# Side-chain swaps in a minibinder against a CBS domain protein

The target is a CBS domain-containing protein from Chloroflexota, possibly represented here by a single domain. Its binding site combines two largely hydrophobic patches with a group of charged and polar side chains.

Target sequence: MSLKQELMSERVAHLDLSKFCQVPGGTAVRAALAEMRQSKTNVCLVTEANNLVGILTERDVLTKVATAPENLNVAVDEIMTANPITVTPDISAAEALWLMDDKKFRNLPVVDETGKIMGSMTHQAVISFLAARYPVEVLNRPPRPDQFPRKQEGG

The starting design is an 81-residue minibinder with two helices joined by a loop.

Starting sequence: GEEEIDEEIEEFFEKLIIIYAPRIIKIISALIKLISSGGDAPPVIEFLSDQFEEYMKIVKFLIYLAREYKKERERMRERER

The predicted pose of the binder on its target:
């Protein structure tokens, strides 16, 4: 089975979508960054009445806050990407990865047909899936960097 | 076969390294500017420092995984020669 076939057969719903945090609209950028730090995530989904209205990423911080730190005091609404592109949990991992590559996204919000936030699709979710599905030996021995695999140099 | 998918997985992880490594450089550049400016931006500096550490972990893990899949492919070739 090819990697493409594996990823076509795996739905986004079955991946680890948990690498995100949420803040309500109107939250100060400073507070959203604190939430992202506490949750160890690089994406914050912005909500109003439990509906997704925006996404704040570390790219926004680099381009809009690091360059203008006074933006720490404004609402996330002023620097976020409003009404972001989303996918449903029923699409394949392959389709989600293609969209991320095409649009240069590292985080893709996952929202079902009722508007419920299911999480964030990430490259790390796929890394974890592949490492679990196609495991390599856990006990990695240090390589001998100055030696080719010639077992018996004396022998 | 299994050798083909291990090669495809290795290549996928190598592609991800290419995507993530430039972000590390951008984060370092932003940190240097913020520290050099002397501005009042500790929350941004702290956040970007955490992001730098996280991206370094991802890239190190991807490098480790790509190497392990390459080793497994080489073991399979040796058994089948």
């Amino acid at each position: 089975m090819s990697l493409k076939q594996e990823l076509m057969s795996e739905r986004v719903a079955h991946l680890d979508l948990s690498k995100f945090c949420q803040v309500p609209g109107g939250t100060a950028v400073r507070a959203a960054l604190a939430e992202m730090r506490q949750s160890k995530t690089n994406v914050c989904l912005v909500t109003e009445a439990n509906n997704l209205v925006g996404i704040l990423t570390e790219r926004d911080v680099l381009t809009k806050v690091a360059t203008a730190p006074e933006n720490l005091n404004v609402a996330v609404d002023e620097i976020m990407t409003a009404n972001p592109i989303t996918v449903t949990p029923d699409i394949s991992a392959a389709e989600a990865l293609w969209l991320m590559d095409d649009k240069k996204f590292r985080n893709l919000p996952v929202v079902d047909e009722t508007g419920k936030i299911m999480g964030s699709m990430t490259h790390q979710a796929v890394i974890s899936f592949l490492a679990a599905r196609y495991p390599v030996e856990v006990l990695n021995r240090p390589p001998r960097p100055d030696q080719f695999p010639r077992k018996q140099e004396g022998g | 076969g299994e050798e083909e998918i291990d090669e495809e997985i290795e290549e996928f992880f190598e592609k991800l390294i290419i995507i993530y490594a430039p972000r590390i450089i951008k984060i370092i550049s932003a940190l240097i500017k913020l520290i050099s400016s002397g501005g009042d931006a500790p929350p941004v500096i702290e956040f970007l420092s955490d992001q730098f550490e996280e991206y370094m972990k991802i890239v190190k893990f991807l490098i480790y995984l790509a190497r392990e899949y390459k080793k497994e492919r080489e073991r399979m070739r040796e058994r089948e020669r």

One patch, around target L3, I127 and Y134, meets binder I5, F12, F13 and Y69. The other, around target L33, V61, L62 and A66, meets binder V44, F47 and L48. Binder R23 pairs with target E58, and binder E46 and D50 with target R37.

All structures and binding effects described here come from computation rather than measurement. Each design adds swaps to the working design, the best sequence up to that point. Residues belong to the binder unless marked as the target's.

## I5L/E68Q

The binder bearing I5L/E68Q is predicted to perform like the starting design, which remains the working design. L5 keeps isoleucine's contacts with target L3 and Y134 but leaves target S2. Q68 rests against target V136 as glutamate does, suggesting that this contact needs no charge.

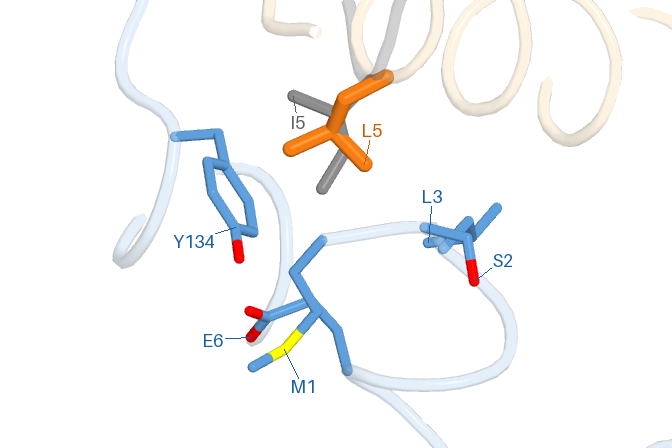
I5L beside target M1, S2, L3, E6 and Y134, with the old side chain gray, the new one orange and target residues blue. Each close-up shows one of several predicted models, with close polar atoms joined by dashes; only those that persist from model to model count as bonds in the text.

## F13N/F47M

The complex with F13N/F47M is predicted to be far looser, and the swaps are discarded. In the working design, F13 covers target I127 and L130, while F47 sits among target L33, M36, R37, E58 and V61. The variant cannot be placed reliably, so its contacts are unknown. Lost aromatic packing at either position is a plausible cause.

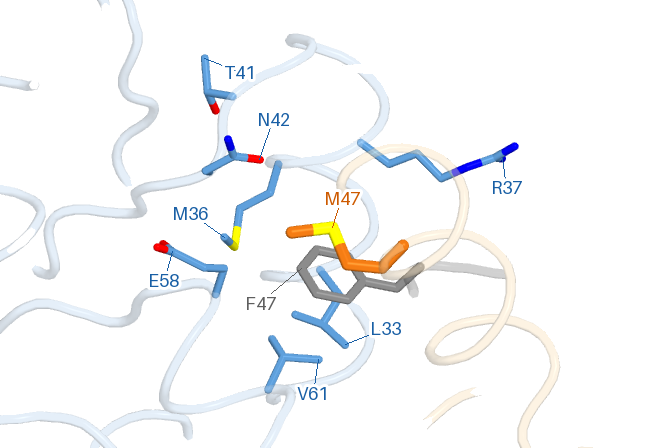
F47M with target L33, M36, R37, E58 and V61.

## R23F/F47Y

For R23F/F47Y, the model expects binding to fall, so neither swap is kept. F23 lies against target R106 but loses arginine's salt bridge to target E58, which Q51 also stops touching. Y47 retains phenylalanine's neighbors while bringing a hydroxyl into a mostly nonpolar pocket. Either change could be responsible.

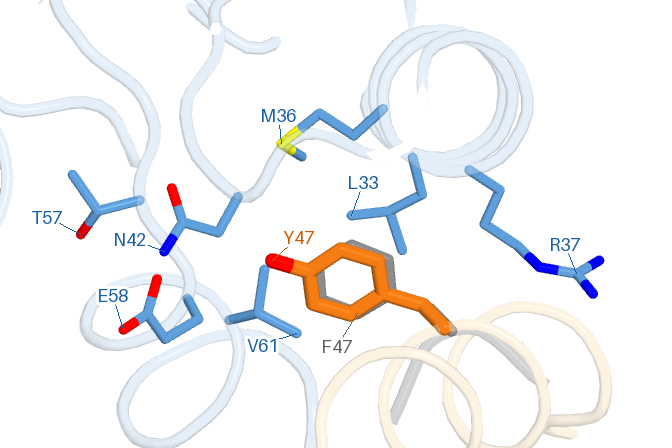
F47Y among target L33, M36, R37, E58 and V61.

## I9V/Y55H

In the I9V/Y55H variant, the modelled interaction is preserved, and the working design stands. The smaller V9 touches target L3 instead of Y134. Y55 hydrogen-bonds to target N42 and E58, whereas H55 bonds to target E58 and R106. I19 gains contact with target H123, but I5 and Q51 lose contacts, so gains and losses may cancel.

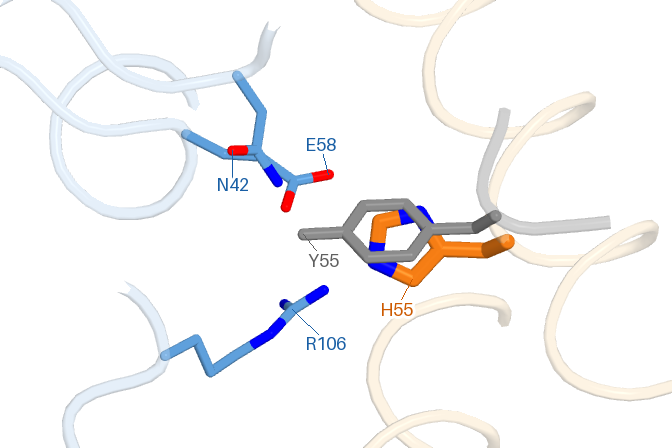
Y55H beside target N42, E58 and R106.

## Y55H/R73S

Once Y55H/R73S is in the sequence, predicted affinity is higher, and this becomes the working design. H55 trades tyrosine's hydrogen bonds to target N42 and E58 for one to target R106, which also bonds to the I19 backbone. Q51 and F61 lose some contacts, and position 73 has no steady partner before or after.

The compact histidine may help the binder engage target R106. However, Y55H brings no gain alongside I9V, so the accompanying swap appears to matter and histidine alone cannot be credited.

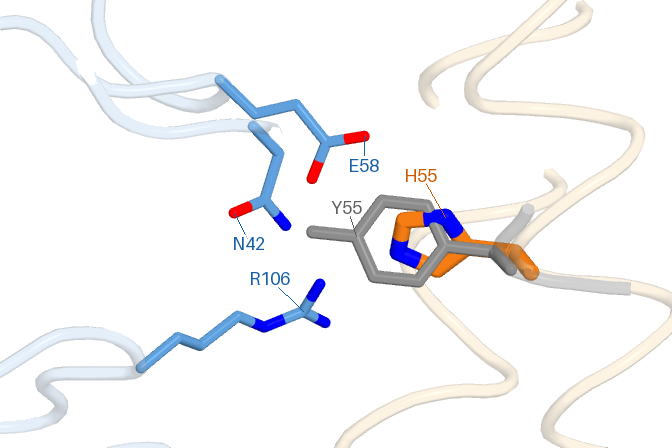
Y55H with target N42, E58 and R106.

## E2M/I5L

For E2M/I5L, computed affinity stays level, and the swaps are not retained. M2 reaches target Y134, where glutamate has no lasting contact, and L5 keeps target L3 and Y134. Extra nonpolar contact at this helix tip seems to add little.

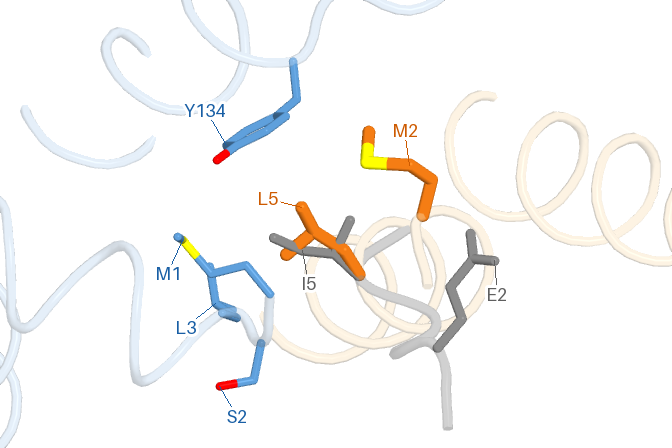
E2M and I5L near target M1, S2, L3 and Y134.

## K26E/E46D

The binder bearing K26E/E46D is expected to match the working design, which stays in place. Position 26 only grazes target L62 with either charge. The shorter D46 still forms the salt bridge to target R37, which may explain the tolerance.

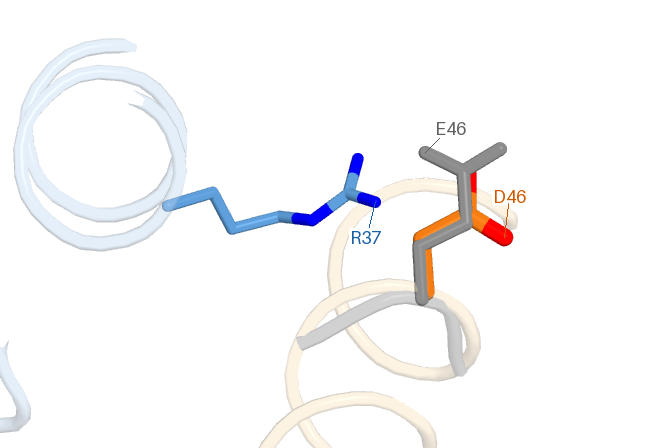
E46D beside target R37.

## I5L/E68L

The modelled complex with I5L/E68L is likely no tighter or looser, and the pair is set aside. L5 again touches target L3 and Y134. L68 offers target V136 a nonpolar partner in place of glutamate, while Y64 loses contact with target V138.

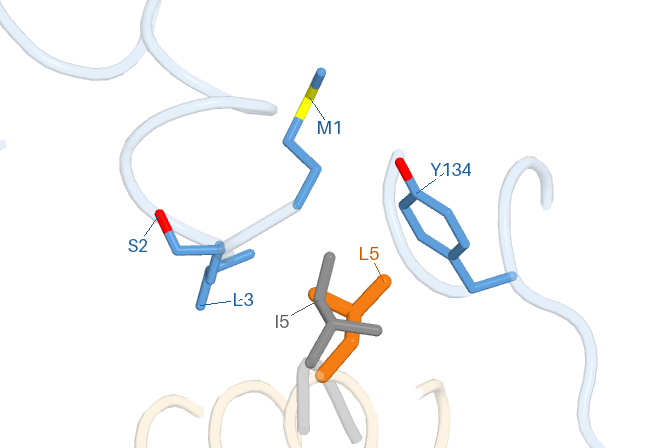
I5L near target M1, S2, L3 and Y134.

## D6Y/E68L

For D6Y/E68L, the model expects binding to rise, and both swaps enter the working design. D6 has no steady contact, but Y6 lies against target Y134 and V136 and hydrogen-bonds to the backbone of target P135. L68 touches target V138 as well as V136, and R75 gains a salt bridge to target E137.

Replacing two acids with a ring and an aliphatic chain plausibly suits this largely nonpolar loop. The level result for I5L/E68L hints at a role for Y6, although neither swap is tested alone.

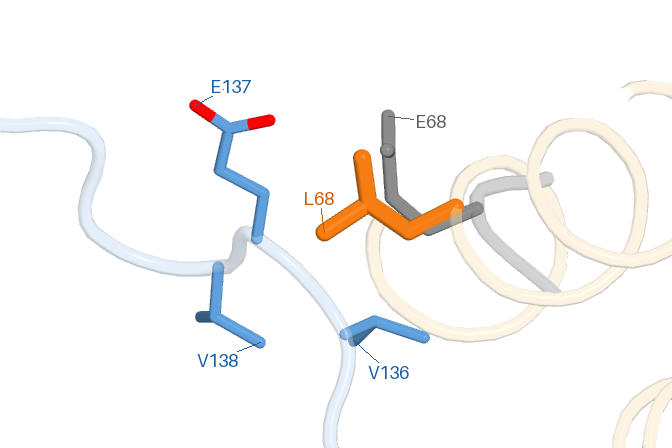
E68L beside target V136, E137 and V138.

## L16Y/F61W

In the L16Y/F61W variant, the predicted interaction is weakened, and the swaps are dropped. Y16 gains a hydrogen bond to target D101 but gives up leucine's contact with target I127. W61 reaches target I127, P143 and R144, whereas phenylalanine only brushes the first. Meanwhile, Y20 loses its hydrogen bond and packing with target H123, suggesting that the added bulk disturbs an existing fit.

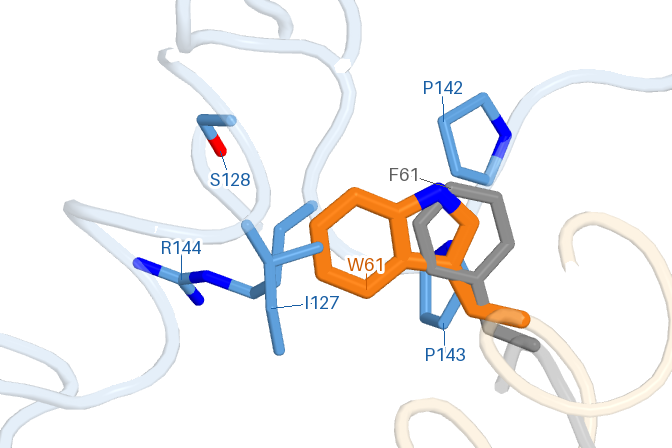
F61W with target I127, S128, P142, P143 and R144.

## G1S/Y20F

With G1S/Y20F in the sequence, expected affinity is unchanged, as is the working design. Position 1 forms no lasting contact either way. F20 loses the hydrogen bond to target H123 but still lies against target R106 and H123, and adds target Q124. The hydroxyl appears dispensable.

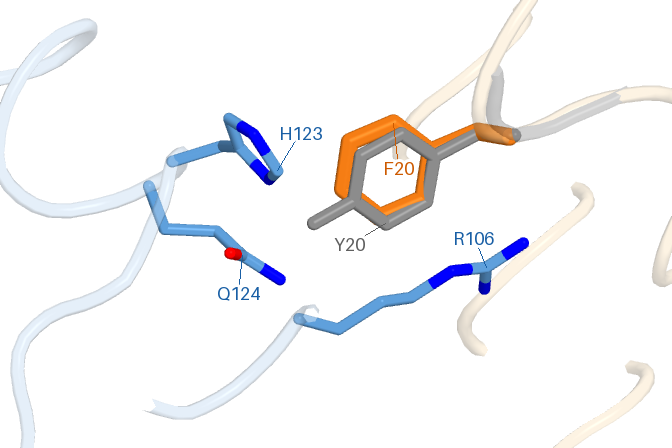
Y20F among target R106, H123 and Q124.

## E8Q/R75L

For E8Q/R75L, predicted affinity stays level, and neither swap is adopted. Q8 preserves the hydrogen bond to the backbone of target L3, which requires no charge. L75 gives up the salt bridge to target E137, suggesting that this pairing contributes little.

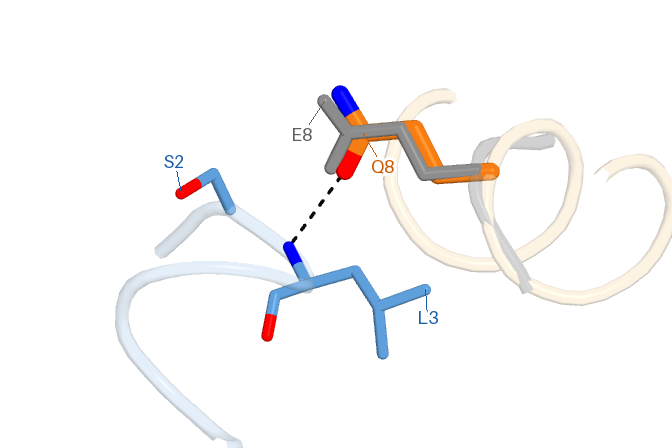
E8Q beside target S2 and L3.

## Y20F/K57G

The binder bearing Y20F/K57G is computed to perform like the working design and does not replace it. F20 touches target H123 and Q124, losing the hydrogen bond and, this time, contact with target R106. Position 57 has no steady partner as lysine or glycine. The R75 salt bridge again disappears without evident cost.

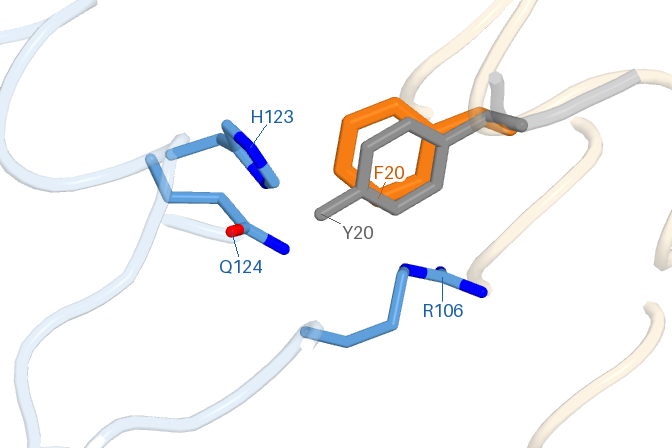
Y20F with target R106, H123 and Q124.

## D50E/I58Y

The complex with D50E/I58Y is predicted to be about as tight, so the working design stands. E50 keeps the salt bridge to target R37. Y58 turns a glancing contact with target Q124 into a hydrogen bond and reaches target I127. Packing lost at binder F12, F47 and L62 may offset these additions.

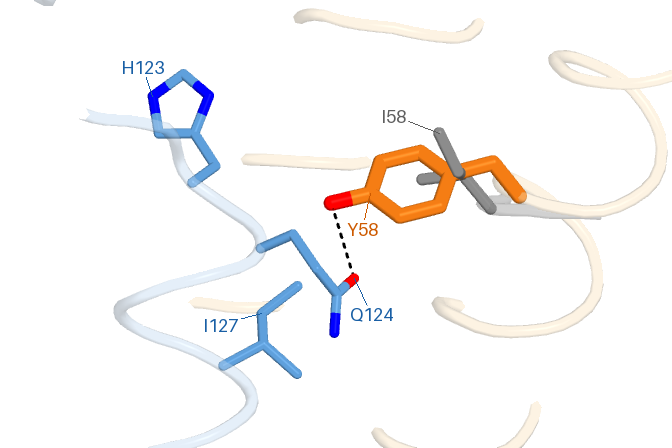
I58Y near target H123, Q124 and I127.

## E8I/V44W

For E8I/V44W, the model expects binding to fall sharply, and the pair is discarded. I8 still touches target L3, but its side chain cannot hydrogen-bond to that backbone. W44 adds target V65 to valine's partners, target A66 and L72, while A41 separates from target P69 and I5 from target L3. An oversized ring near the binder's loop, the missing hydrogen bond, or both could explain the drop.

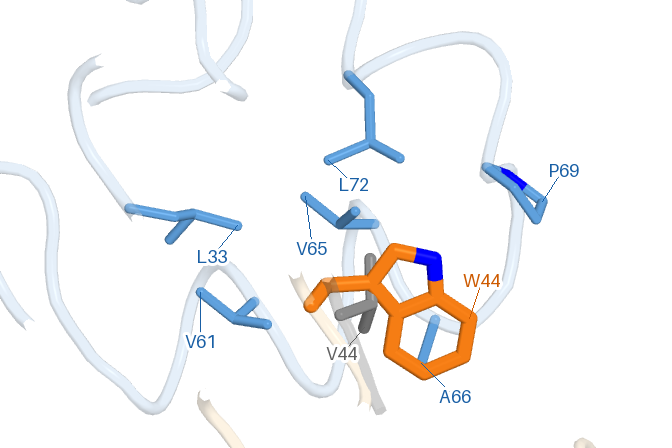
V44W among target L33, V61, V65, A66, P69 and L72.

## R23M/D50N

In the R23M/D50N variant, the computed interaction is preserved, and the swaps are not carried forward. The salt bridges to target E58 and R37 from these positions vanish, leaving M23 against target R106 and N50 against target R37. Relief of repulsion between R23 and target R106, plus a new hydrogen bond from Q51 to target E58, may compensate. The lost bridge alone therefore seems an unlikely explanation for R23F/F47Y.

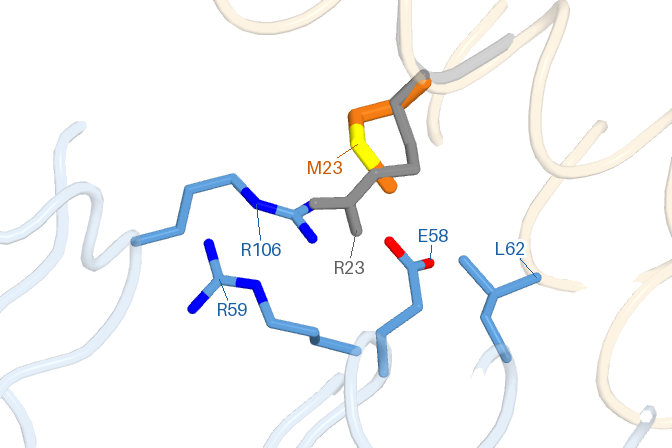
R23M with target E58, R59, L62 and R106.

## F47K/L48W

Once F47K/L48W is present, predicted affinity is far lower, and both swaps are rejected. No dependable binding arrangement emerges. Lysine would put a charge where F47 meets target L33, M36 and V61, and tryptophan could crowd the spot where L48 meets target L62.

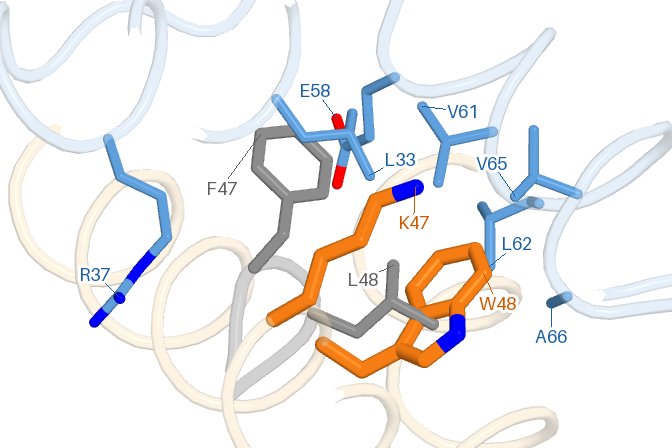
F47K and L48W laid onto the earlier design's pose, near target L33, R37, E58, V61 and L62.

## A30V/L34T

For A30V/L34T, modelled affinity stays level, and the working design is retained. V30 makes fuller contact with target L62 than alanine does, while T34 only skims target A66, which leucine covers. Despite new contacts at P43, V44 and L48, packing appears to be redistributed without net benefit.

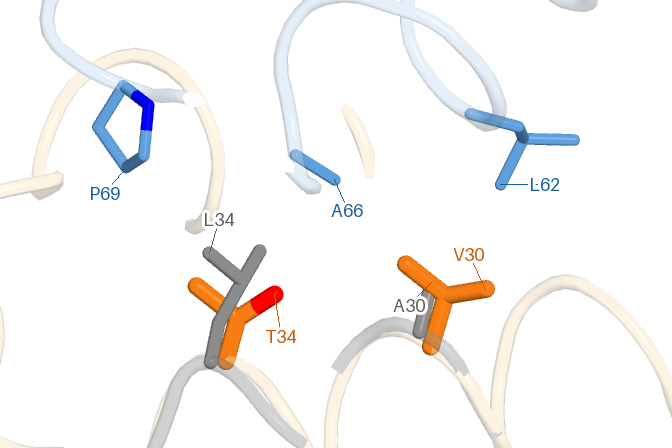
A30V and L34T near target L62, A66 and P69.

## I5L/E80S

The binder bearing I5L/E80S is predicted to match the working design and is not adopted. L5 keeps target L3 and Y134 while losing target S2, and position 80 has no steady contact in either form. A new hydrogen bond from Y69 to the backbone of target L130 brings no evident gain.

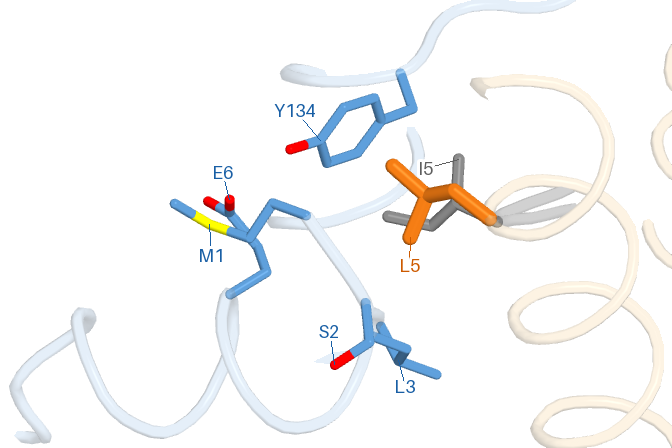
I5L beside target M1, S2, L3, E6 and Y134.

## The final design and the target's preferences

The best design overall carries D6Y/Y55H/E68L/R73S. It is predicted to bind better than the starting design, and its interface is modelled with confidence.

Final sequence: GEEEIYEEIEEFFEKLIIIYAPRIIKIISALIKLISSGGDAPPVIEFLSDQFEEHMKIVKFLIYLARLYKKESERMRERER

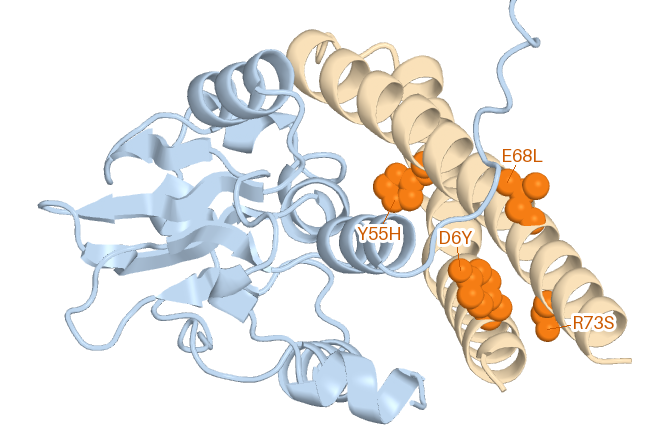
The final complex, with the target pale blue, the binder pale orange and side chains that differ from the start as orange spheres.

The predictions favor closely fitted hydrophobic side chains on both patches. F47 occupies the pocket at target L33, M36 and V61, flanked by the aliphatic V44 and L48. Every design replacing F47 fares worse, although each carries a second swap. On the other patch, F12, F13 and L16 cover the surface around target V126, I127 and L130.

The predicted gains come in pairs: aromatic Y6 with nonpolar L68 along the target loop from Y134 to V138, and H55, which hydrogen-bonds to target R106, with the noncontacting S73. Position 5 accepts isoleucine or leucine, position 8 glutamate or glutamine, and position 20 tyrosine or phenylalanine. Salt bridges from positions 23, 50 and 75 appear replaceable.

Within the limits of paired swaps, the predictions argue against polar replacements at positions 13 and 47, losing the hydrogen bond at position 8, and larger aromatics at positions 16, 44, 48 and 61. They favor extending contact along the target's loop while keeping the existing hydrophobic fit intact.